The starting design was a 115-residue nanobody (VHH) modelled against a helical surface of the target, Muts2 protein (possibly a single domain of it).

Target sequence: MASASMSPLMAMRFSGVNKTVTSEDPQKAKREAAKKIYQDAQEHVARAETIIEKALIDLKRLKEDPLDSKEAGSEELRKAITRDTEIIIGLMEAGREGYRQRCSQAEFNYRQAGGVIAPDGTLP

Starting nanobody: QVQLQESGGGLVQPGGSLRLSCAASGSTSGIYSMGWYRQPPGKQREWVATIVSGDIPVYADSVKGRFAISRDNAKNTVYLQMNDLKPEDTAVYYCNARQRFSESWGQGTQVTVSS

Modelled complex:
Amino acid sequence: MASASMSPLMAMRFSGVNKTVTSEDPQKAKREAAKKIYQDAQEHVARAETIIEKALIDLKRLKEDPLDSKEAGSEELRKAITRDTEIIIGLMEAGREGYRQRCSQAEFNYRQAGGVIAPDGTLP
Amino acid sequence: QVQLQESGGGLVQPGGSLRLSCAASGSTSGIYSMGWYRQPPGKQREWVATIVSGDIPVYADSVKGRFAISRDNAKNTVYLQMNDLKPEDTAVYYCNARQRFSESWGQGTQVTVSS
Repeated sequence: MASASMSPLMAMRFSGVNKTVTSEDPQKAKREAAKKIYQDAQEHVARAETIIEKALIDLKRLKEDPLDSKEAGSEELRKAITRDTEIIIGLMEAGREGYRQRCSQAEFNYRQAGGVIAPDGTLP
Repeated sequence: QVQLQESGGGLVQPGGSLRLSCAASGSTSGIYSMGWYRQPPGKQREWVATIVSGDIPVYADSVKGRFAISRDNAKNTVYLQMNDLKPEDTAVYYCNARQRFSESWGQGTQVTVSS
């Protein structure tokens, strides 16, 4: 049922003719999908890098002054925090490398779909 | 500058084992992780394993349970023990070291798993 508010153009869109009416380049759709995947993965890379940087700063402080506190049990607490910080770095490294791989694959797919990487490394 | 030297690659039959080594030299203070990447024929380089300060190992899913990364801090050397090798493990294996603002790479060592 195509109502008056459902113009011939809307009916063409819903009947699947929408693809031919818009004349969308199939390669353009592939470029946009690859760009979306790249952008999403890059945000995860950036977040992981930020967490790693903060963790490295904390690790340096823990190593430089392990005996500043003279309270009982402080050495064991310091060791526990150091270990947890190292585990966080390891988890973030694994996650970052997984997303870096996604970025590389998305960039490859973008080029295969006729895309040209901008000089600043973005996918325009 | 950090220089990385890989060794231990070679030809091995499926199901076999190899141990790769990577010695770091130069300005090695500040290295917080060392790891292995591989580039199979005709494919992009992919991450294999990383060992973080405090000897925390992390692995790609494809090698978990078969590969083990370890480090000898006294020698600034990282090892990759590769067991139950499969033809799909055939690649050039690269050592990598990360400092806060830089990465260093080795020249690579060929691993070939073939009958």

The structures and binding effects described here are plausible, but all were computed and none measured. Residues are numbered sequentially along each chain, not by an antibody scheme.

In the binder's CDR1, Tyr32 hydrogen-bonded to target Glu93, while Val52, Ile56 and Val58 of CDR2 lay along the target between Glu86 and Ala94. Framework residues Tyr37 and Trp47 met target Glu97, and Arg98 and Arg100 of CDR3 formed salt bridges with target glutamates.

## Round 1: Ser53Lys

Ser53Lys, in CDR2, was predicted to be beneficial. The serine had only grazed target Leu59 and Glu86, whereas the longer lysine lay against Glu86 and formed a salt bridge with it. That charge pairing probably helped, although the pose also shifted. This variant became the baseline, the design on which the next mutation was made.

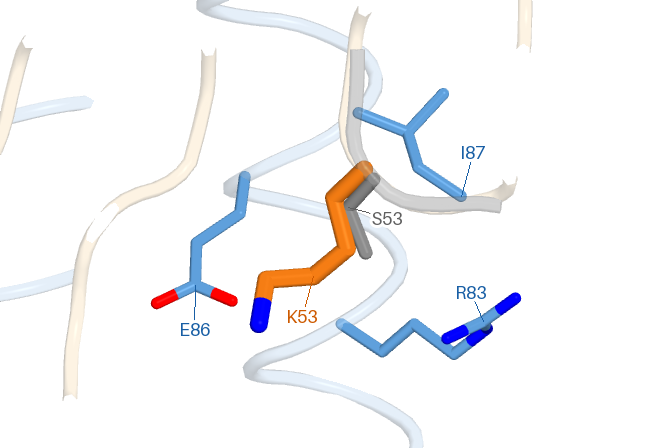
Ser53Lys near target Arg83, Glu86 and Ile87, with the old binder overlaid on the new pose (old side chain gray, new orange, target residues blue). Only one of the repeated predictions is pictured each time, with dashes for its possible hydrogen bonds; the description keeps to bonds found in a majority of the models.

## Round 2: Arg98Lys

Arg98Lys, in CDR3, came out ahead in the prediction and was kept. Both side chains paired with target Glu93 and sat near the like-charged Arg96, so the local contacts do not readily explain the gain. Elsewhere, binder Ile56 picked up target Leu91.

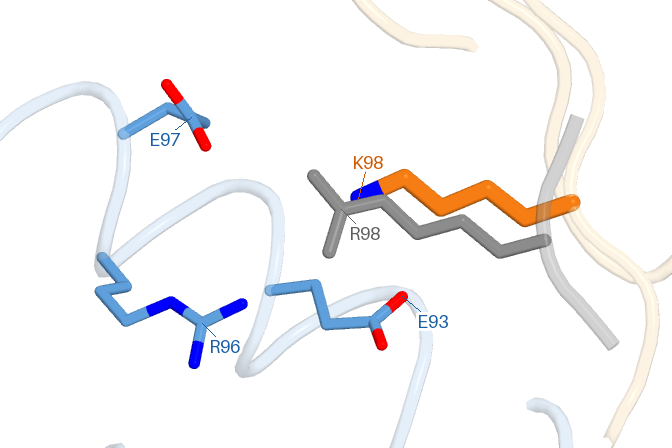
Arg98Lys beside target Glu93, Arg96 and Glu97.

## Round 3: Lys53Asn

The predicted effect of Lys53Asn was strongly negative. The shorter, neutral asparagine merely brushed target Glu86, giving up the salt bridge and the contact with Ile87, and the pose shifted. The lysine, which appeared to anchor CDR2, stayed.

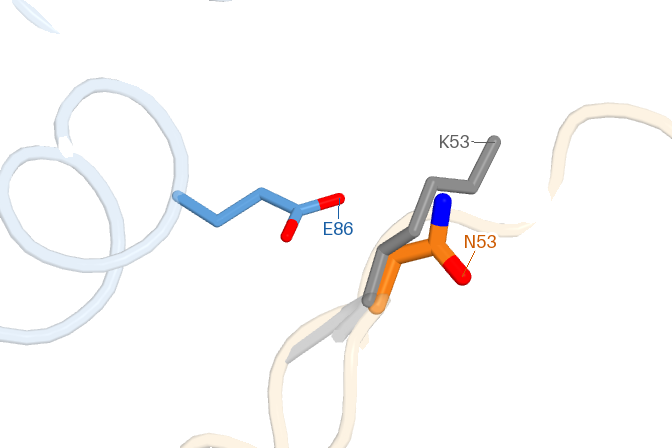
Lys53Asn near target Glu86, with the old binder overlaid on the new pose.

## Round 4: Lys53Ala

Lys53Ala gave a predicted loss and was dropped. Alanine rested against target Glu86 but could not pair with its charge, the likely cost. A salt bridge between binder Asp61 and target Arg102 also disappeared.

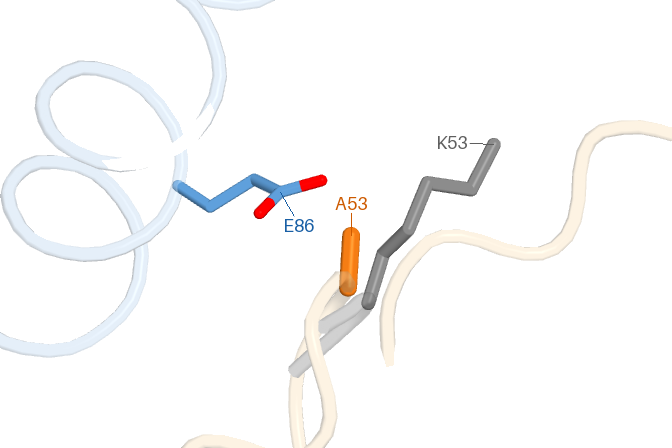
Lys53Ala near target Glu86, with the old binder overlaid on the new pose.

## Round 5: Tyr32Trp

In CDR1, Tyr32Trp was predicted to be advantageous and entered the baseline. Tryptophan kept the hydrogen bond to target Glu93 and the contacts with Glu86 and Ile89, and touched Leu59 instead of Gly90. Its larger ring may cover this partly hydrophobic patch better. Elsewhere, binder Tyr37 gained a hydrogen bond to target Glu97, while binder Lys98 lost both its salt bridge and its proximity to target Arg96.

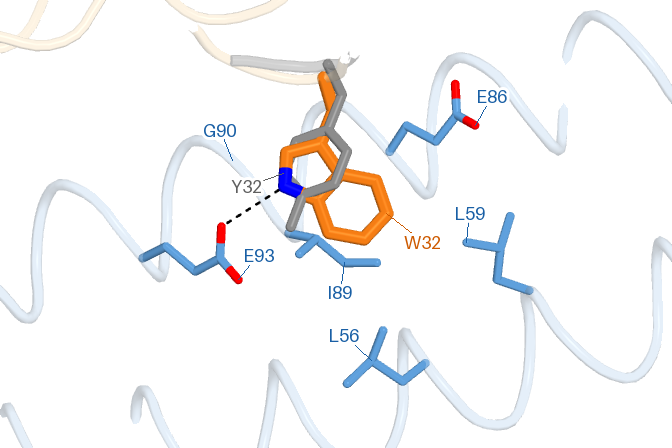
Tyr32Trp among target Leu59, Glu86, Ile89 and Glu93.

## Round 6: Val52Phe

Val52Phe, in CDR2, came out far behind in the prediction. Valine had nestled against target Ile87, Gly90 and Leu91, whereas phenylalanine met Leu56, Ile89 and Glu93 in a different pose. The ring was probably too bulky for the close approach at Gly90, and valine was retained.

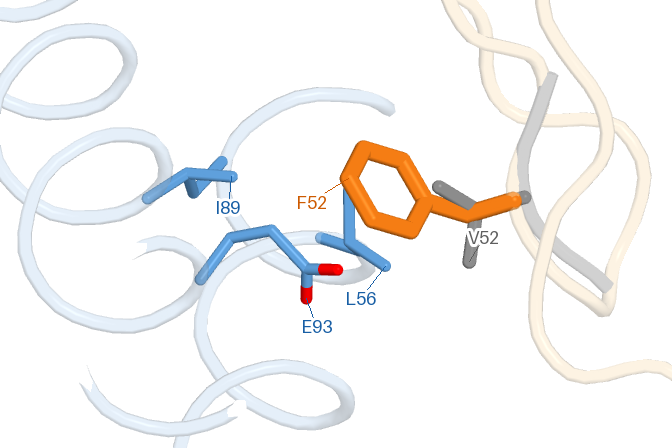
Val52Phe with target Leu56, Ile89 and Glu93, the old binder overlaid on the new pose.

## Round 7: Ile56Leu

Ile56Leu was predicted to be neutral. Either CDR2 side chain leaned on target Leu91, consistent with their similar size and hydrophobicity. The baseline kept isoleucine.

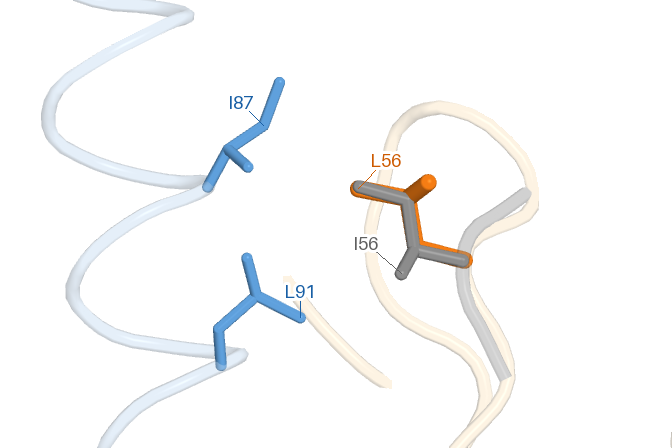
Ile56Leu beside target Ile87 and Leu91.

## Round 8: Lys53Asp

Lys53Asp was predicted to be severely damaging and was discarded. Lysine had touched target Arg83 and Ile87 and paired with Glu86, but the variant could not be placed reliably. Repulsion between aspartate and Glu86 is a plausible cause.

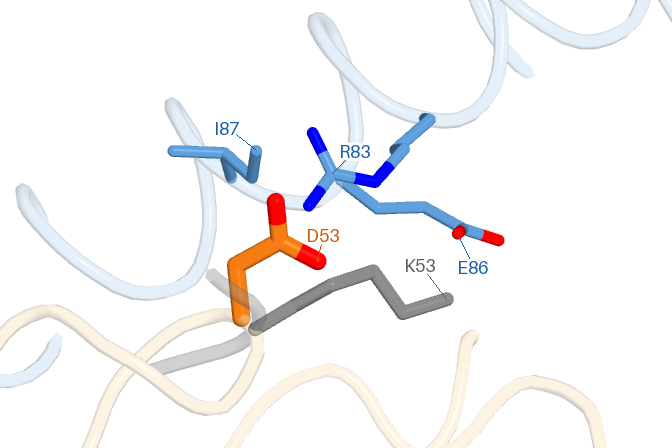
Lys53Asp overlaid on the earlier pose, near target Arg83, Glu86 and Ile87.

## Round 9: Trp32Met

Trp32Met produced a large predicted loss. Methionine still reached target Glu86 and Ile89 but lost Leu59 and the hydrogen bond to Glu93, and the pose moved. A flexible chain with no donor group apparently could not replace the indole, so tryptophan stayed.

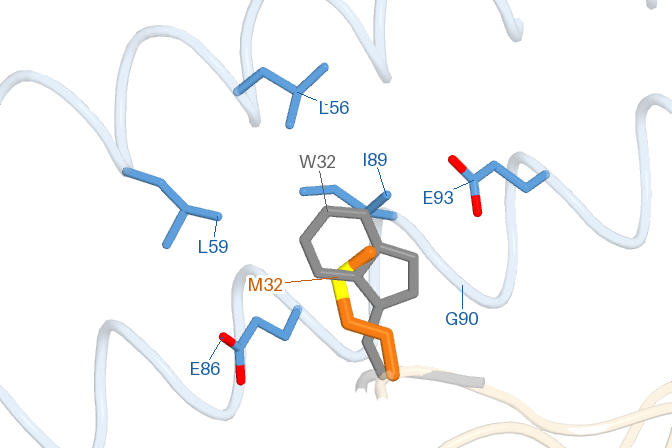
Trp32Met among target Leu59, Glu86, Ile89 and Glu93.

## Round 10: Arg100Trp

For Arg100Trp, in CDR3, the predicted effect was negative, and arginine was kept. Both residues lay against target Leu59, Lys60 and Lys63, leaving no clear local explanation. Loss of the hydrogen bond from binder Tyr37 to target Glu97 may have contributed.

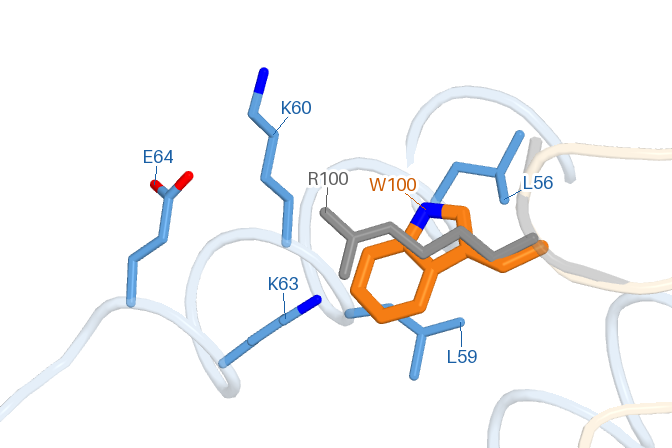
Arg100Trp beside target Leu59, Lys60 and Lys63.

## Round 11: Lys53Asn

Lys53Asn, now made in the baseline carrying Trp32, was again predicted to be highly deleterious and was not adopted. This time no dependable pose emerged, suggesting that tryptophan could not compensate for removing the salt bridge to target Glu86.

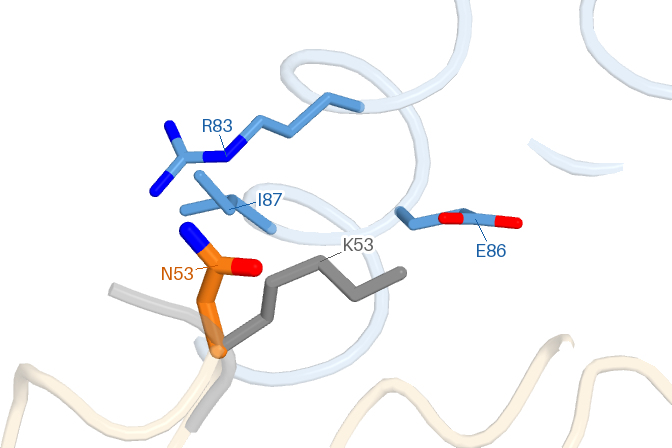
Lys53Asn overlaid on the earlier pose, near target Arg83, Glu86 and Ile87.

## Round 12: Trp32Lys

Trp32Lys fell far behind the baseline in the prediction and was set aside. Lysine formed a salt bridge with target Glu93 in place of the hydrogen bond, but lost Leu59, and binder Arg100 left target Lys60 and Lys63. Charge pairing seemed a poor substitute for a broad aromatic surface.

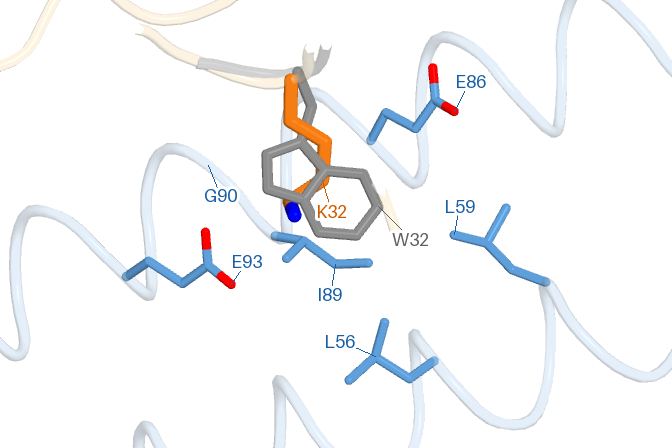
Trp32Lys among target Leu59, Glu86, Ile89 and Glu93.

## Round 13: Gly54Met

Gly54Met, in CDR2, was predicted to be deleterious. Glycine had scarcely reached target Arg83; methionine contacted both Arg83 and Ile87, while binder Lys53 lost its contact with Arg83. The new side chain may have crowded its neighbour or strained the loop. Glycine remained.

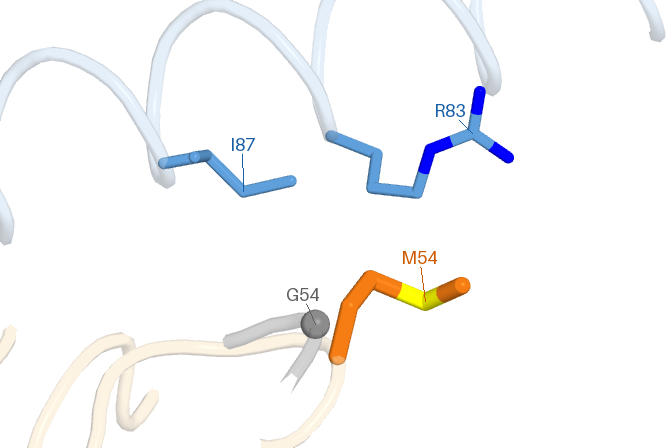
Gly54Met beside target Arg83 and Ile87.

## Round 14: Lys98His

Lys98His led to a predicted loss and was dropped. Lysine had only skimmed target Glu93 and Glu97, whereas histidine sat against Glu93 and hydrogen-bonded to it. These contacts do not explain the result, though a positive charge near the two glutamates may matter.

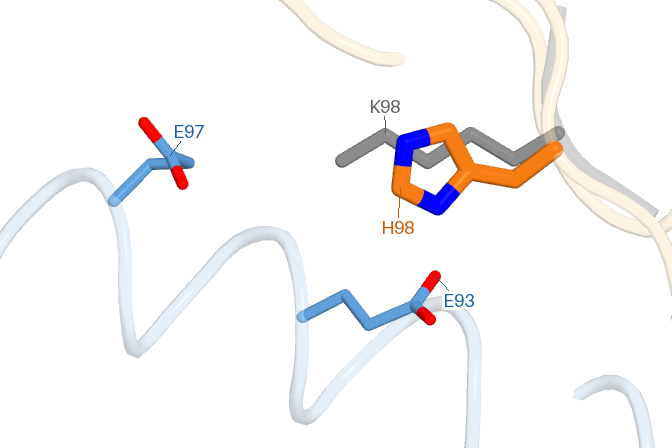
Lys98His near target Glu93 and Glu97.

## Round 15: Thr50Tyr

The CDR2 mutation Thr50Tyr had a strongly negative predicted effect. Both residues touched target Ala94, but binder Tyr37 lost its hydrogen bond to target Glu97, and binder Arg100 lost target Lys63. The bulky ring may have disturbed the fit, and threonine was retained.

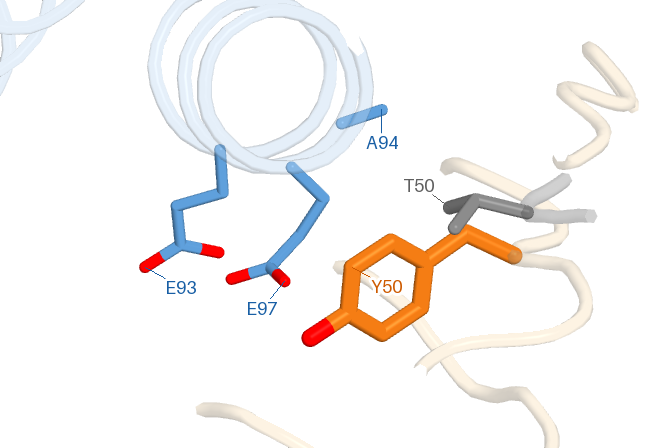
Thr50Tyr near target Glu93, Ala94 and Glu97.

## Round 16: Ser33Phe

Ser33Phe, in CDR1, was predicted to be very damaging and was discarded. Serine had made only glancing contact with target Glu93, and the variant's placement was too uncertain to interpret. There may be no room for a ring here.

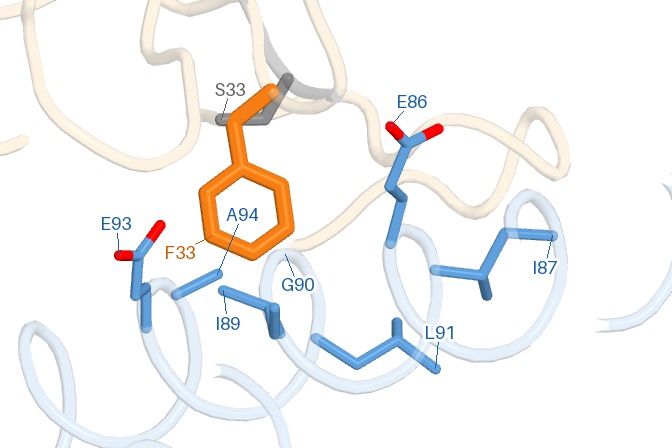
Ser33Phe overlaid on the earlier pose, near target Ile89, Gly90 and Glu93.

## Round 17: Val58Ala

Val58Ala was predicted to be tolerated, with essentially no change. The smaller CDR2 side chain nearly lost touch with target Ala94, suggesting that this contact contributed little. Valine stayed in the baseline.

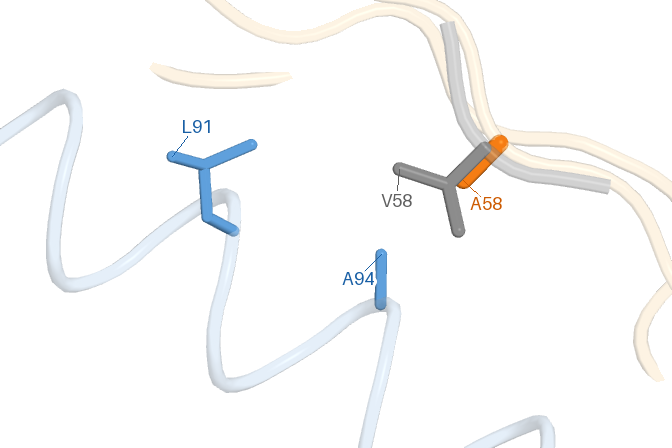
Val58Ala near target Leu91 and Ala94.

## Round 18: Trp32Leu

Trp32Leu brought a large predicted loss and was not kept. Like methionine, leucine retained target Glu86 and Ile89 but gave up Leu59 and the hydrogen bond to Glu93. Hydrophobicity alone appeared insufficient at this position.

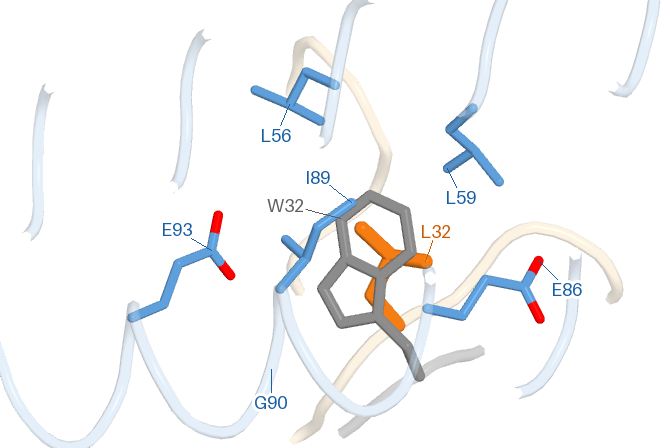
Trp32Leu among target Leu59, Glu86, Ile89 and Glu93.

## The resulting design

The best design combined Tyr32Trp, Ser53Lys and Arg98Lys. It came out far ahead of the start in the prediction, with a confidently modelled interface.

Final nanobody: QVQLQESGGGLVQPGGSLRLSCAASGSTSGIWSMGWYRQPPGKQREWVATIVKGDIPVYADSVKGRFAISRDNAKNTVYLQMNDLKPEDTAVYYCNAKQRFSESWGQGTQVTVSS

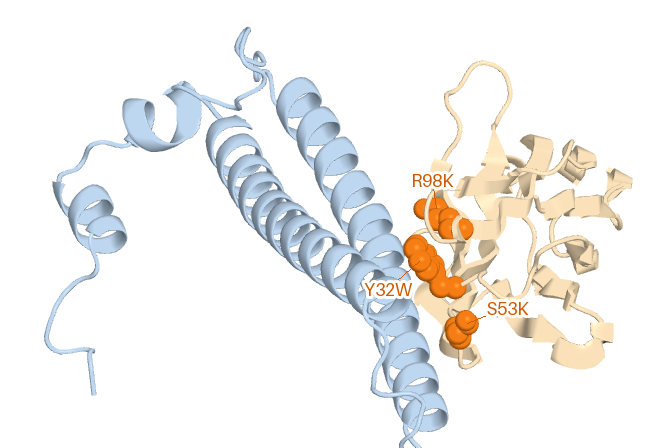
The final complex, with the target pale blue, the binder pale orange and the side chains that differ from the start as orange spheres.

Against this target, the predictions favored two anchors on the binder. One was an aromatic hydrogen-bond donor at position 32, preferably tryptophan, spanning target Leu59, Ile89 and Glu93. The other was lysine at 53, paired with target Glu86. In CDR3, they preferred lysine to arginine or histidine at 98, and arginine to tryptophan at 100. Framework Tyr37, Trp47 and Asp61 extended the modelled interface toward target Glu97, Gln101 and Arg102, but were never varied.

The predictions allowed modest hydrophobic changes at binder positions 56 and 58, and favored keeping 33, 50, 52 and 54 small. They argued against bulk at those four sites, a non-aromatic residue at 32, and a neutral or acidic one at 53.